# Reading a two-helix minibinder against an IrrE N-terminal-like domain

The surface covered by this binder had two characters. At one end was a polar loop with acidic side chains and a proline; beside it lay helices offering greasy patches, a lone arginine and a histidine. The target was the IrrE N-terminal-like domain-containing protein from Polaromonas naphthalenivorans, and the binder was a small protein of two main helices. The structures and the rankings here were all computed; no binding was measured.

Target sequence: MPLTRRQPGSGPELSRRIAMSTQQVFNFLALAGLPVCWVDGASGFVPGVRILNGVLAIDPRKALASDVLHEAGHLCVVPGRFRHLMGEDVDAGVQAMLAQCRHLDPDDPLMVQVMQSGECEATAWSWAAGMHLGLDPQIIIENASFEGTGAQLRLALKMGHHFGVHGPTSGPVFPHLRRWLQTH

Starting binder sequence: MTETERLVKAIIEDHKKNRELFKKLYRKATSDEEKDKLIASFMKNTKEVPSLIYNLIKKEAEEQ

Computed backbone of the complex, before any changes:
């Protein structure tokens, strides 16, 4: 099963915290300038969240903060000038961006950013953004995520082994977030 | 340094070497088709790095 599938929250208190967390995430993204909107019935690869032409549509009743953060991660790690190329097929979006960059030197910051815009970078972005917001780690990455290995993923992210290496893989999310804010 | 930490470091260093090779080949490439092939090969290899690291961390956790 894909690691993006999530298990529903257990009990009313967690469900209320998830709903409040989704509002908190939405407000953060909107204030940061990401094109986000509430859309009843929005859905895509994950329930309650859809990417269309670089815009993040979020169903206020269905969307979980973890899914909003992860899909926002795909939009935030790519260059703003190319964000409109992103849709539900993230790989196709990145390929369209690479076609715009193929003439650039491989050390050009734009080329580097596009080439480092995969699932692991989106996940690292979502983790750092969620931690920045003070969210419960299990709301950011649920235990059931990644075929039941969400806790191990959170440990790897805390240790920095997967995403704390500066250079050709991914780095800490705050440089990505700061860079994104600076282009607006 | 634990065995897991040592193996993770080795995976990261190998990726760095692969990236340097990619950059050399990309700078020599003269056609869009060659560039696209180089990008595709490098991106495929890069996607495997997180899985290798996750599997090592998962195995260590299961052994404790």
């Amino acid at each position: 099963m894909p690691l993006t599938r999530r298990q529903p929250g257990s009990g009313p208190e967690l469900s209320r915290r998830i709903a409040m967390s989704t509002q908190q995430v939405f407000n953060f993204l909107a204030l940061a300038g990401l094109p986000v909107c509430w859309v009843d019935g929005a859905s895509g690869f994950v329930p309650g969240v859809r990417i269309l032409n670089g815009v993040l549509a979020i169903d206020p009743r269905k969307a979980l903060a973890s899914d909003v953060l992860h899909e926002a991660g795909h939009l935030c790690v790519v260059p703003g000038r190319f964000r409109h190329l992103m849709g539900e097929d993230v790989d196709a979006g990145v390929q369209a961006m690479l076609a715009q960059c193929r003439h650039l030197d491989p050390d050009d910051p734009l080329m580097v950013q596009v080439m480092q815009s995969g699932e692991c970078e989106a996940t690292a972005w979502s983790w750092a953004a969620g931690m920045h917001l003070g969210l419960d780690p299990q709301i950011i990455i649920e235990n059931a995520s990644f075929e039941g290995t969400g806790a191990q993923l959170r440990l790897a992210l805390k240790m920095g082994h997967h995403f704390g290496v500066h250079g050709p893989t991914s780095g800490p999310v705050f440089p990505h977030l700061r860079r994104w804010l600076q282009t607006h | 340094m634990t065995e897991t930490e040592r193996l993770v470091k080795a995976i990261i260093e190998d990726h760095k070497k692969n990236r340097e090779l990619f950059k050399k080949l990309y700078r020599k490439a003269t056609s869009d088709e060659e560039k696209d092939k180089l990008i595709a090969s490098f991106m495929k290899n890069t996607k495997e790095v997180p899985s290798l690291i996750y599997n090592l961390i998962k195995k260590e956790a299961e052994e404790q």

In the starting model, binder residues Lys23, Tyr26 and Arg27 on helix 1 met the target's loop around Asp105, Pro106 and Asp107. On helix 2, Asp32 and Asp36 paired with target Arg102, Ile39 and Phe42 lay against target Met115, and Tyr54 and Ile57 reached target Leu153, Leu155 and Ala156. Each candidate below was compared with the running best, which at first was this design.

## 1. Y26L with D32E

The first candidate carried two mutations. Binder Tyr26 had packed on target Pro106 and Met111, and its side chain hydrogen-bonded to the backbone of target Arg102. Binder Asp32 had held Arg102 through a salt bridge.

This candidate was predicted to bind more weakly than the running best, so the start stayed in place. Leu26 kept only Pro106, while Glu32 kept the salt bridge. The binder also shifted in the model. Leucine cannot hydrogen-bond through its side chain, which may have contributed, but the two mutations were not separated.

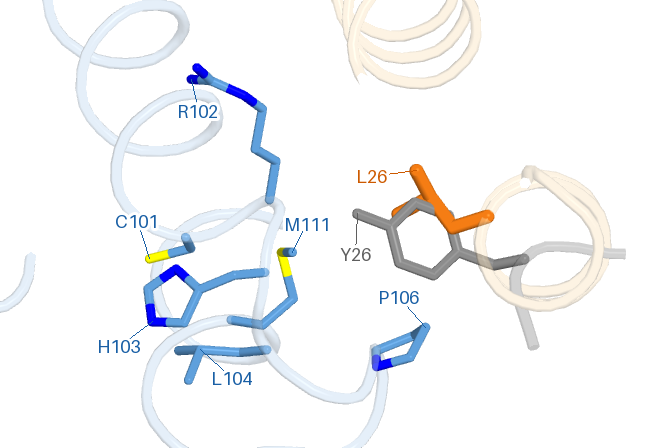
Close-up of Y26L, with the old side chain in gray, the new one in orange and target residues, including Arg102, Pro106 and Met111, in blue. These views use one predicted model apiece and draw its polar contacts as dashes; the description keeps to bonds found in a majority of the models.

## 2. R27N

Binder Arg27 sat on helix 1 over the acidic loop, in salt bridges with target Asp105 and Asp107 and packed on Pro106.

Introducing R27N was predicted to impair binding, and the running best was unchanged. Asn27 still touched Pro106, and binder Arg19 gained a hydrogen bond to that residue's backbone, but both of position 27's salt bridges were gone. Asparagine is neutral, so lost charge pairing was the likely reason.

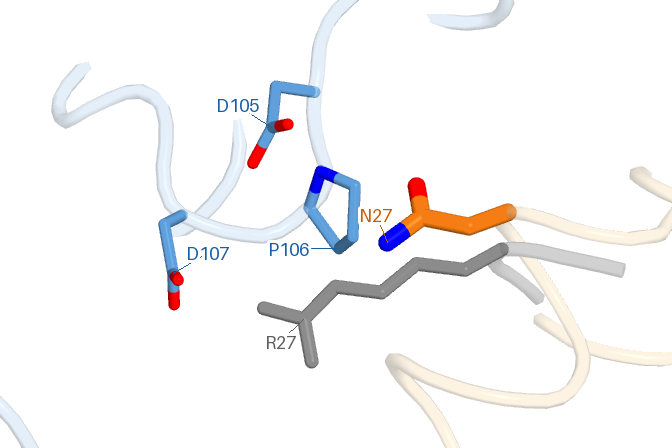
Close-up of R27N beside target residues Asp105, Pro106 and Asp107.

## 3. R27K

The same arginine, with the same contacts to Asp105, Asp107 and Pro106, was next replaced by lysine, which kept the positive charge.

R27K was expected to lower affinity for the target, and it was not carried forward. Lys27 packed on Pro106 but formed neither salt bridge in the model. Charge alone apparently did not suffice; lysine's different shape and single charged amine may have suited the two aspartates less well.

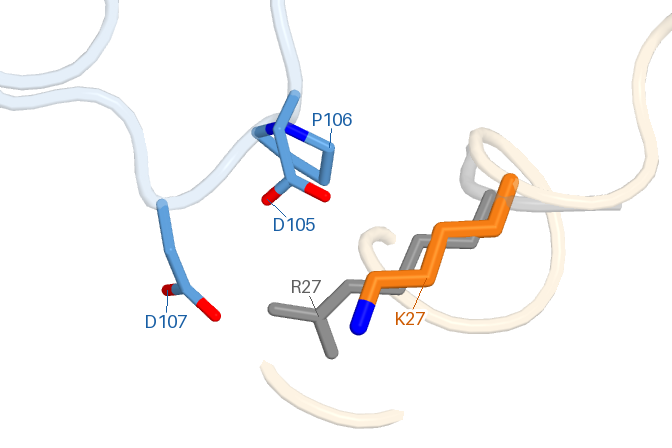
Close-up of R27K beside target residues Asp105, Pro106 and Asp107.

## 4. K35R

Binder Lys35, early on helix 2, packed on target Arg102. The mutation swapped one positive side chain for another.

The model had this candidate binding about as strongly as the running best, which was kept. Arg35 made only glancing contact with Arg102. Since both target and binder side chains were positive here, the original contact was probably worth little.

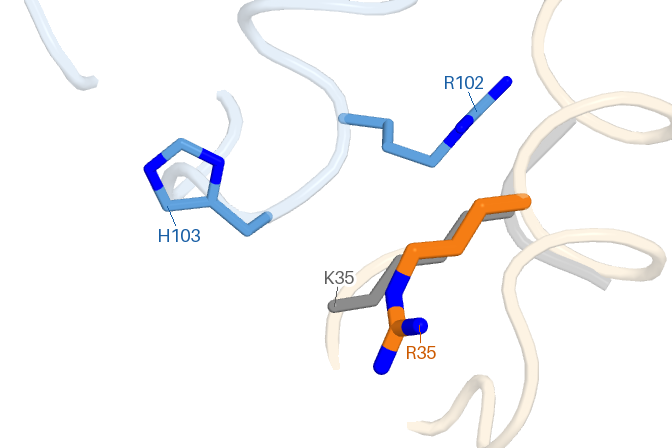
Close-up of K35R beside target residues Arg102 and His103.

## 5. P50A

Binder Pro50 lay within helix 2, against target Cys120 and His162. Alanine offered a smaller side chain there.

P50A was predicted to improve binding, and it became the running best. Ala50 itself touched the target less, grazing Cys120. Elsewhere, binder Met43 packed on target Leu98 and Tyr54 hydrogen-bonded to Thr149. Alanine suits a helix better than proline does, so the gain may have come through the helix rather than from direct contact.

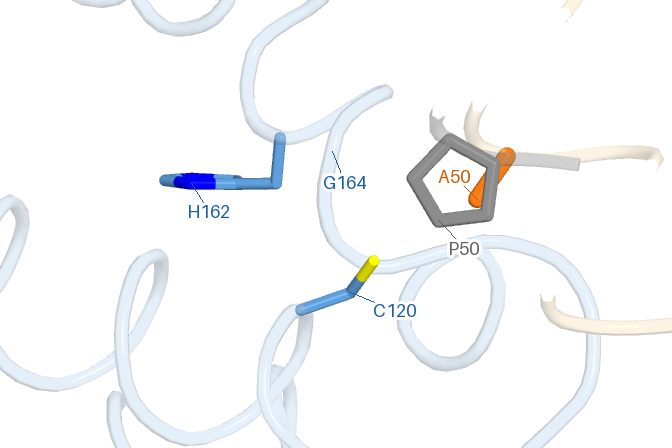
Close-up of P50A beside target residues Cys120, His162 and Gly164.

## 6. R19D with R27L

This pair changed two arginines on helix 1. Arg19 had a salt bridge with target Asp107; Arg27 had salt bridges with Asp105 and Asp107 and packed on Pro106.

Together, the mutations were expected to lower affinity, and the P50A design remained the running best. Asp19 had no lasting contact, and Leu27 kept only Pro106. Removing positive charge beside an acidic loop, and adding a negative one, plausibly hurt, though the shares of the two mutations were unknown.

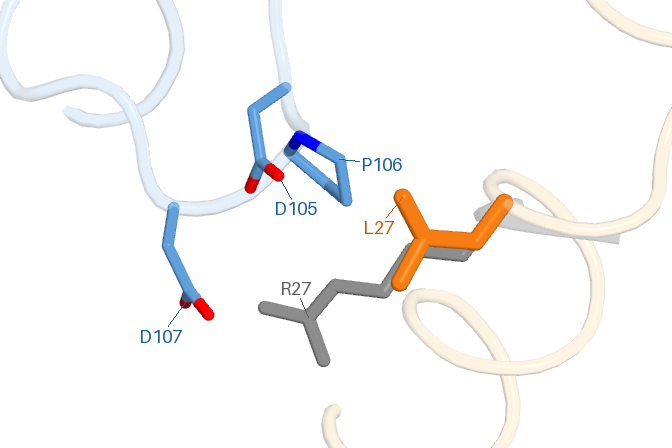
Close-up of R27L beside target residues Asp105, Pro106 and Asp107.

## 7. Y54M

Binder Tyr54, far along helix 2, hydrogen-bonded to target Thr149 and packed on Leu153. Methionine removed both the ring and the hydroxyl.

This candidate was predicted to bind more strongly than the running best and replaced it. Met54 packed on target Gln152, Leu153 and Ala156, and binder Ile57 gained packing on Leu155. A flexible, greasy side chain may have spread better over this patch than tyrosine, outweighing the lost hydrogen bond.

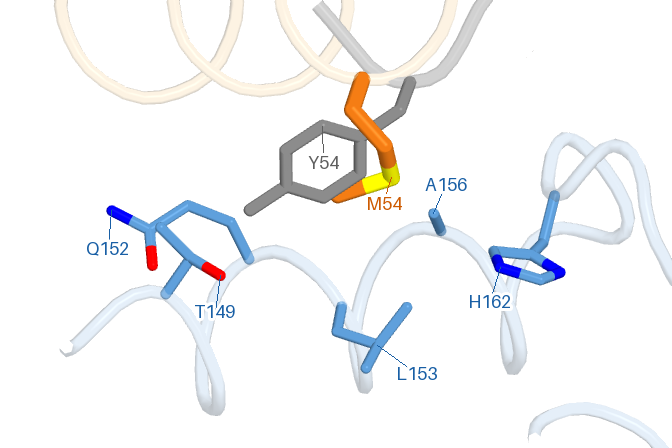
Close-up of Y54M beside target residues including Thr149, Gln152, Leu153 and Ala156.

## 8. E5W

Binder Glu5, near the start of helix 1, packed on target His161. Tryptophan brought a large aromatic surface to the same place.

E5W was predicted to have no real effect on binding, and the running best stood. Trp5 reached Ala156 and Met159 as well as His161. Meanwhile the Arg19 salt bridge with Asp107 disappeared, as did Ile39's packing on Leu98 and Ile57's on Leu155. The new contacts may simply have been offset by those losses.

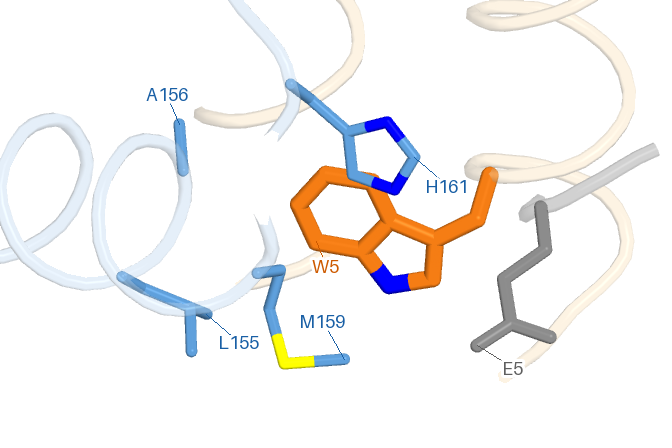
Close-up of E5W beside target residues Leu155, Ala156, Met159 and His161.

## 9. R27K in the newer background

R27K was now placed in the design carrying P50A and Y54M. There too, Arg27 bridged to target Asp105 and Asp107 and packed on Pro106.

The mutation was expected to lower affinity by a large margin, and it was dropped. Lys27 kept Pro106 and a salt bridge with Asp107, but not the one with Asp105; binder Arg19 also lost its bridge to Asp107. Weaker charge pairing fits the direction of the result, but the contacts do not explain its size.

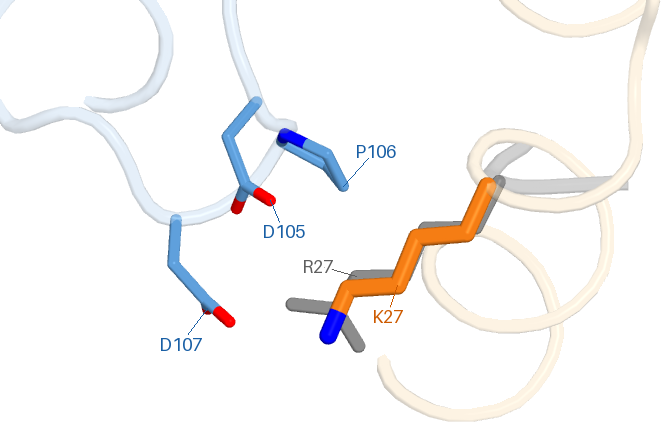
Close-up of R27K in the newer background, beside target residues Asp105, Pro106 and Asp107.

## 10. K47E with M54Y

Binder Lys47 on helix 2 only brushed target Asp91, while Met54 packed on Gln152, Leu153 and Ala156. This candidate reversed the charge at 47 and restored tyrosine at 54.

It was predicted to bind about as strongly as the running best, which was retained. Glu47 had no lasting contact. Tyr54 packed on Gln152 and Leu153 and hydrogen-bonded to Thr149, which may have offset the lost Ala156 packing. With two mutations together, neither effect could be isolated.

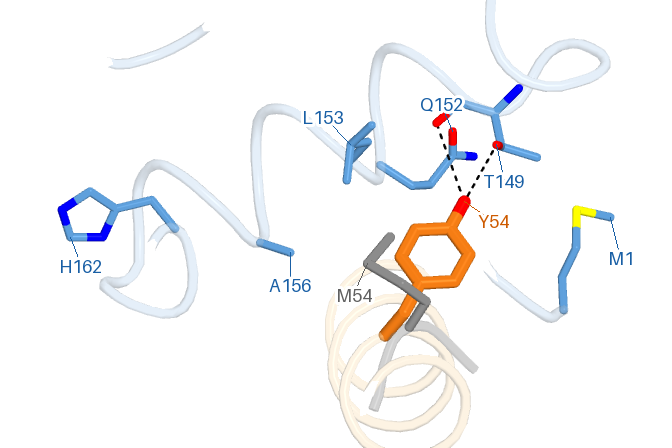
Close-up of M54Y beside target residues including Thr149, Gln152, Leu153 and Ala156.

## 11. Y26E

Binder Tyr26 still packed on target Pro106 and Met111 and hydrogen-bonded to the Arg102 backbone. Glutamate replaced its ring with a negative charge.

Y26E was predicted to impair binding, and the running best held. Glu26 merely grazed Pro106, and the binder shifted. Lys35 gained hydrogen bonds to the backbones of Arg102 and Leu104, but the salt bridges of Arg19 and Asp32 were lost. A charged, nonaromatic side chain was likely a poor substitute beside proline and methionine.

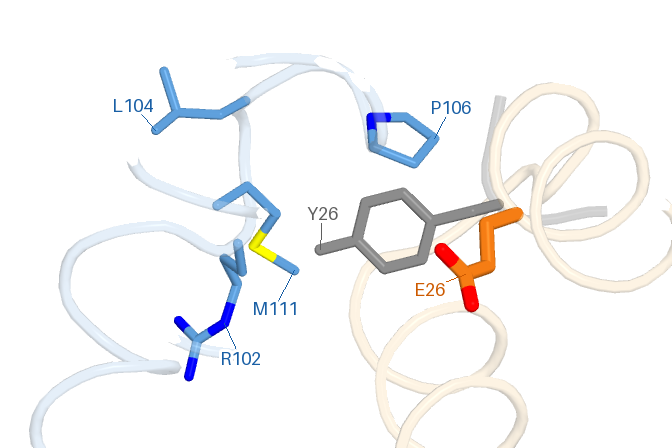
Close-up of Y26E beside target residues Arg102, Leu104, Pro106 and Met111.

## 12. M43L with I57V

Both mutations were on helix 2. Binder Met43 lightly touched target Val94, Gln95, Leu98 and Met115; Ile57 packed on Leu155, Ala156 and His161.

The pair was expected to raise affinity for the target and became the running best. Leu43 packed more firmly on Met115, Val57 kept Leu155 and Ala156, and binder Ile53 took up the contact with His161. Better-fitting greasy side chains may explain the gain, but credit could not be divided between them.

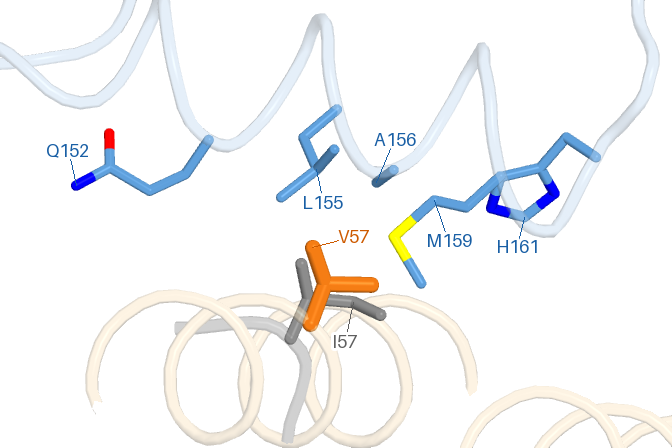
Close-up of I57V beside target residues including Leu155, Ala156 and His161.

## 13. A61G

Binder Ala61, near the end of helix 2, just reached target Leu155. Glycine removed its side chain.

This candidate was predicted to bind about as strongly as the running best, so nothing changed. Gly61 had no lasting contact, and the original touch was probably too slight to matter.

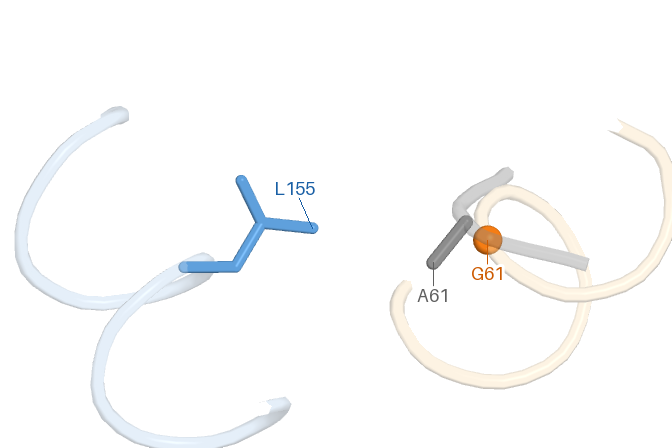
Close-up of A61G beside target residue Leu155.

## 14. K35M

Binder Lys35 packed on target Arg102. Methionine kept a long side chain but removed its charge.

K35M was predicted to have little effect on binding, and it was not adopted. Met35 still packed on Arg102, suggesting that a positive charge was not needed there.

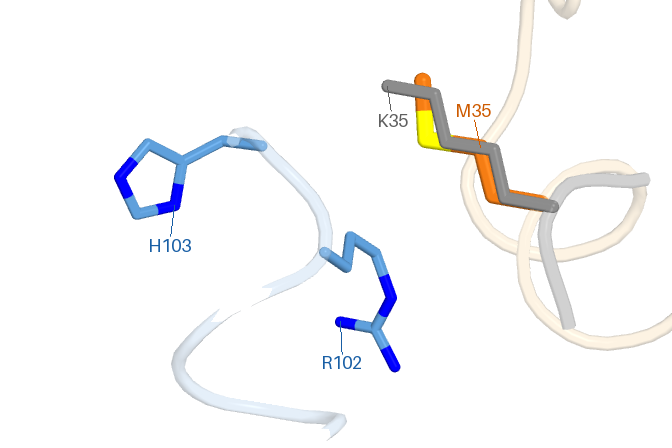
Close-up of K35M beside target residues Arg102 and His103.

## 15. V57L

Binder Val57 packed on target Leu155 and Ala156. Leucine was greasy too, but larger.

V57L was expected to lower affinity, and the running best survived. Leu57 only skimmed Ala156, while Ile53 lost His161 and Arg19 lost Asp107. The longer side chain probably fitted this spot less well.

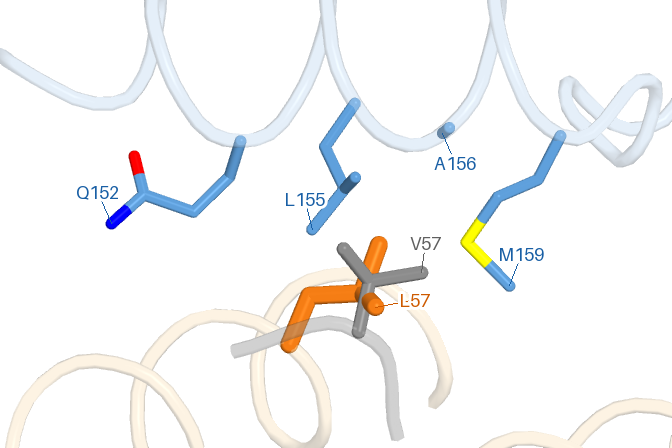
Close-up of V57L beside target residues Gln152, Leu155, Ala156 and Met159.

## The final design

The overall best was the candidate from section 12, carrying P50A, Y54M, M43L and I57V. It was predicted to bind far more strongly than the start, with a confidently modelled interface.

Final binder sequence: MTETERLVKAIIEDHKKNRELFKKLYRKATSDEEKDKLIASFLKNTKEVASLIMNLVKKEAEEQ

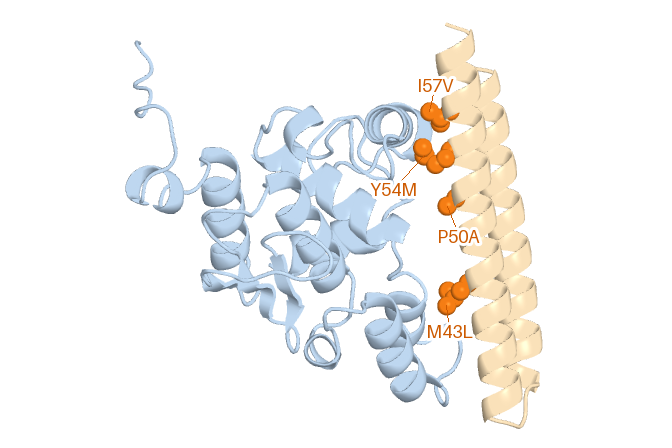
The whole final complex, with the target in pale blue, the binder in pale orange and the side chains that differ from the start as orange spheres.

## What this target wants from a binder

The predictions favor arginine at position 27, facing target Asp105 and Asp107: asparagine and lysine each fell short, as did leucine when paired with R19D. They favor tyrosine at 26, where glutamate did worse alone and leucine did worse alongside D32E. Both positions argue against giving up charge pairing or the aromatic ring at the loop.

Along helix 2, the predictions favor compact or flexible greasy side chains. Alanine beat proline at 50, and valine beat leucine at 57. Methionine beat tyrosine at 54, though tyrosine drew level when it came with K47E. Leucine at 43 and valine at 57 helped as a pair, so their separate worth is open.

Position 35 tolerated lysine, arginine or methionine, and 61 tolerated glycine. Tryptophan at 5 added contact without predicted benefit, a caution against judging a mutation by its own contacts alone. Phe22, Ile39, Phe42 and Asp36 also line the modelled interface, but they were never varied, so their importance remains an inference.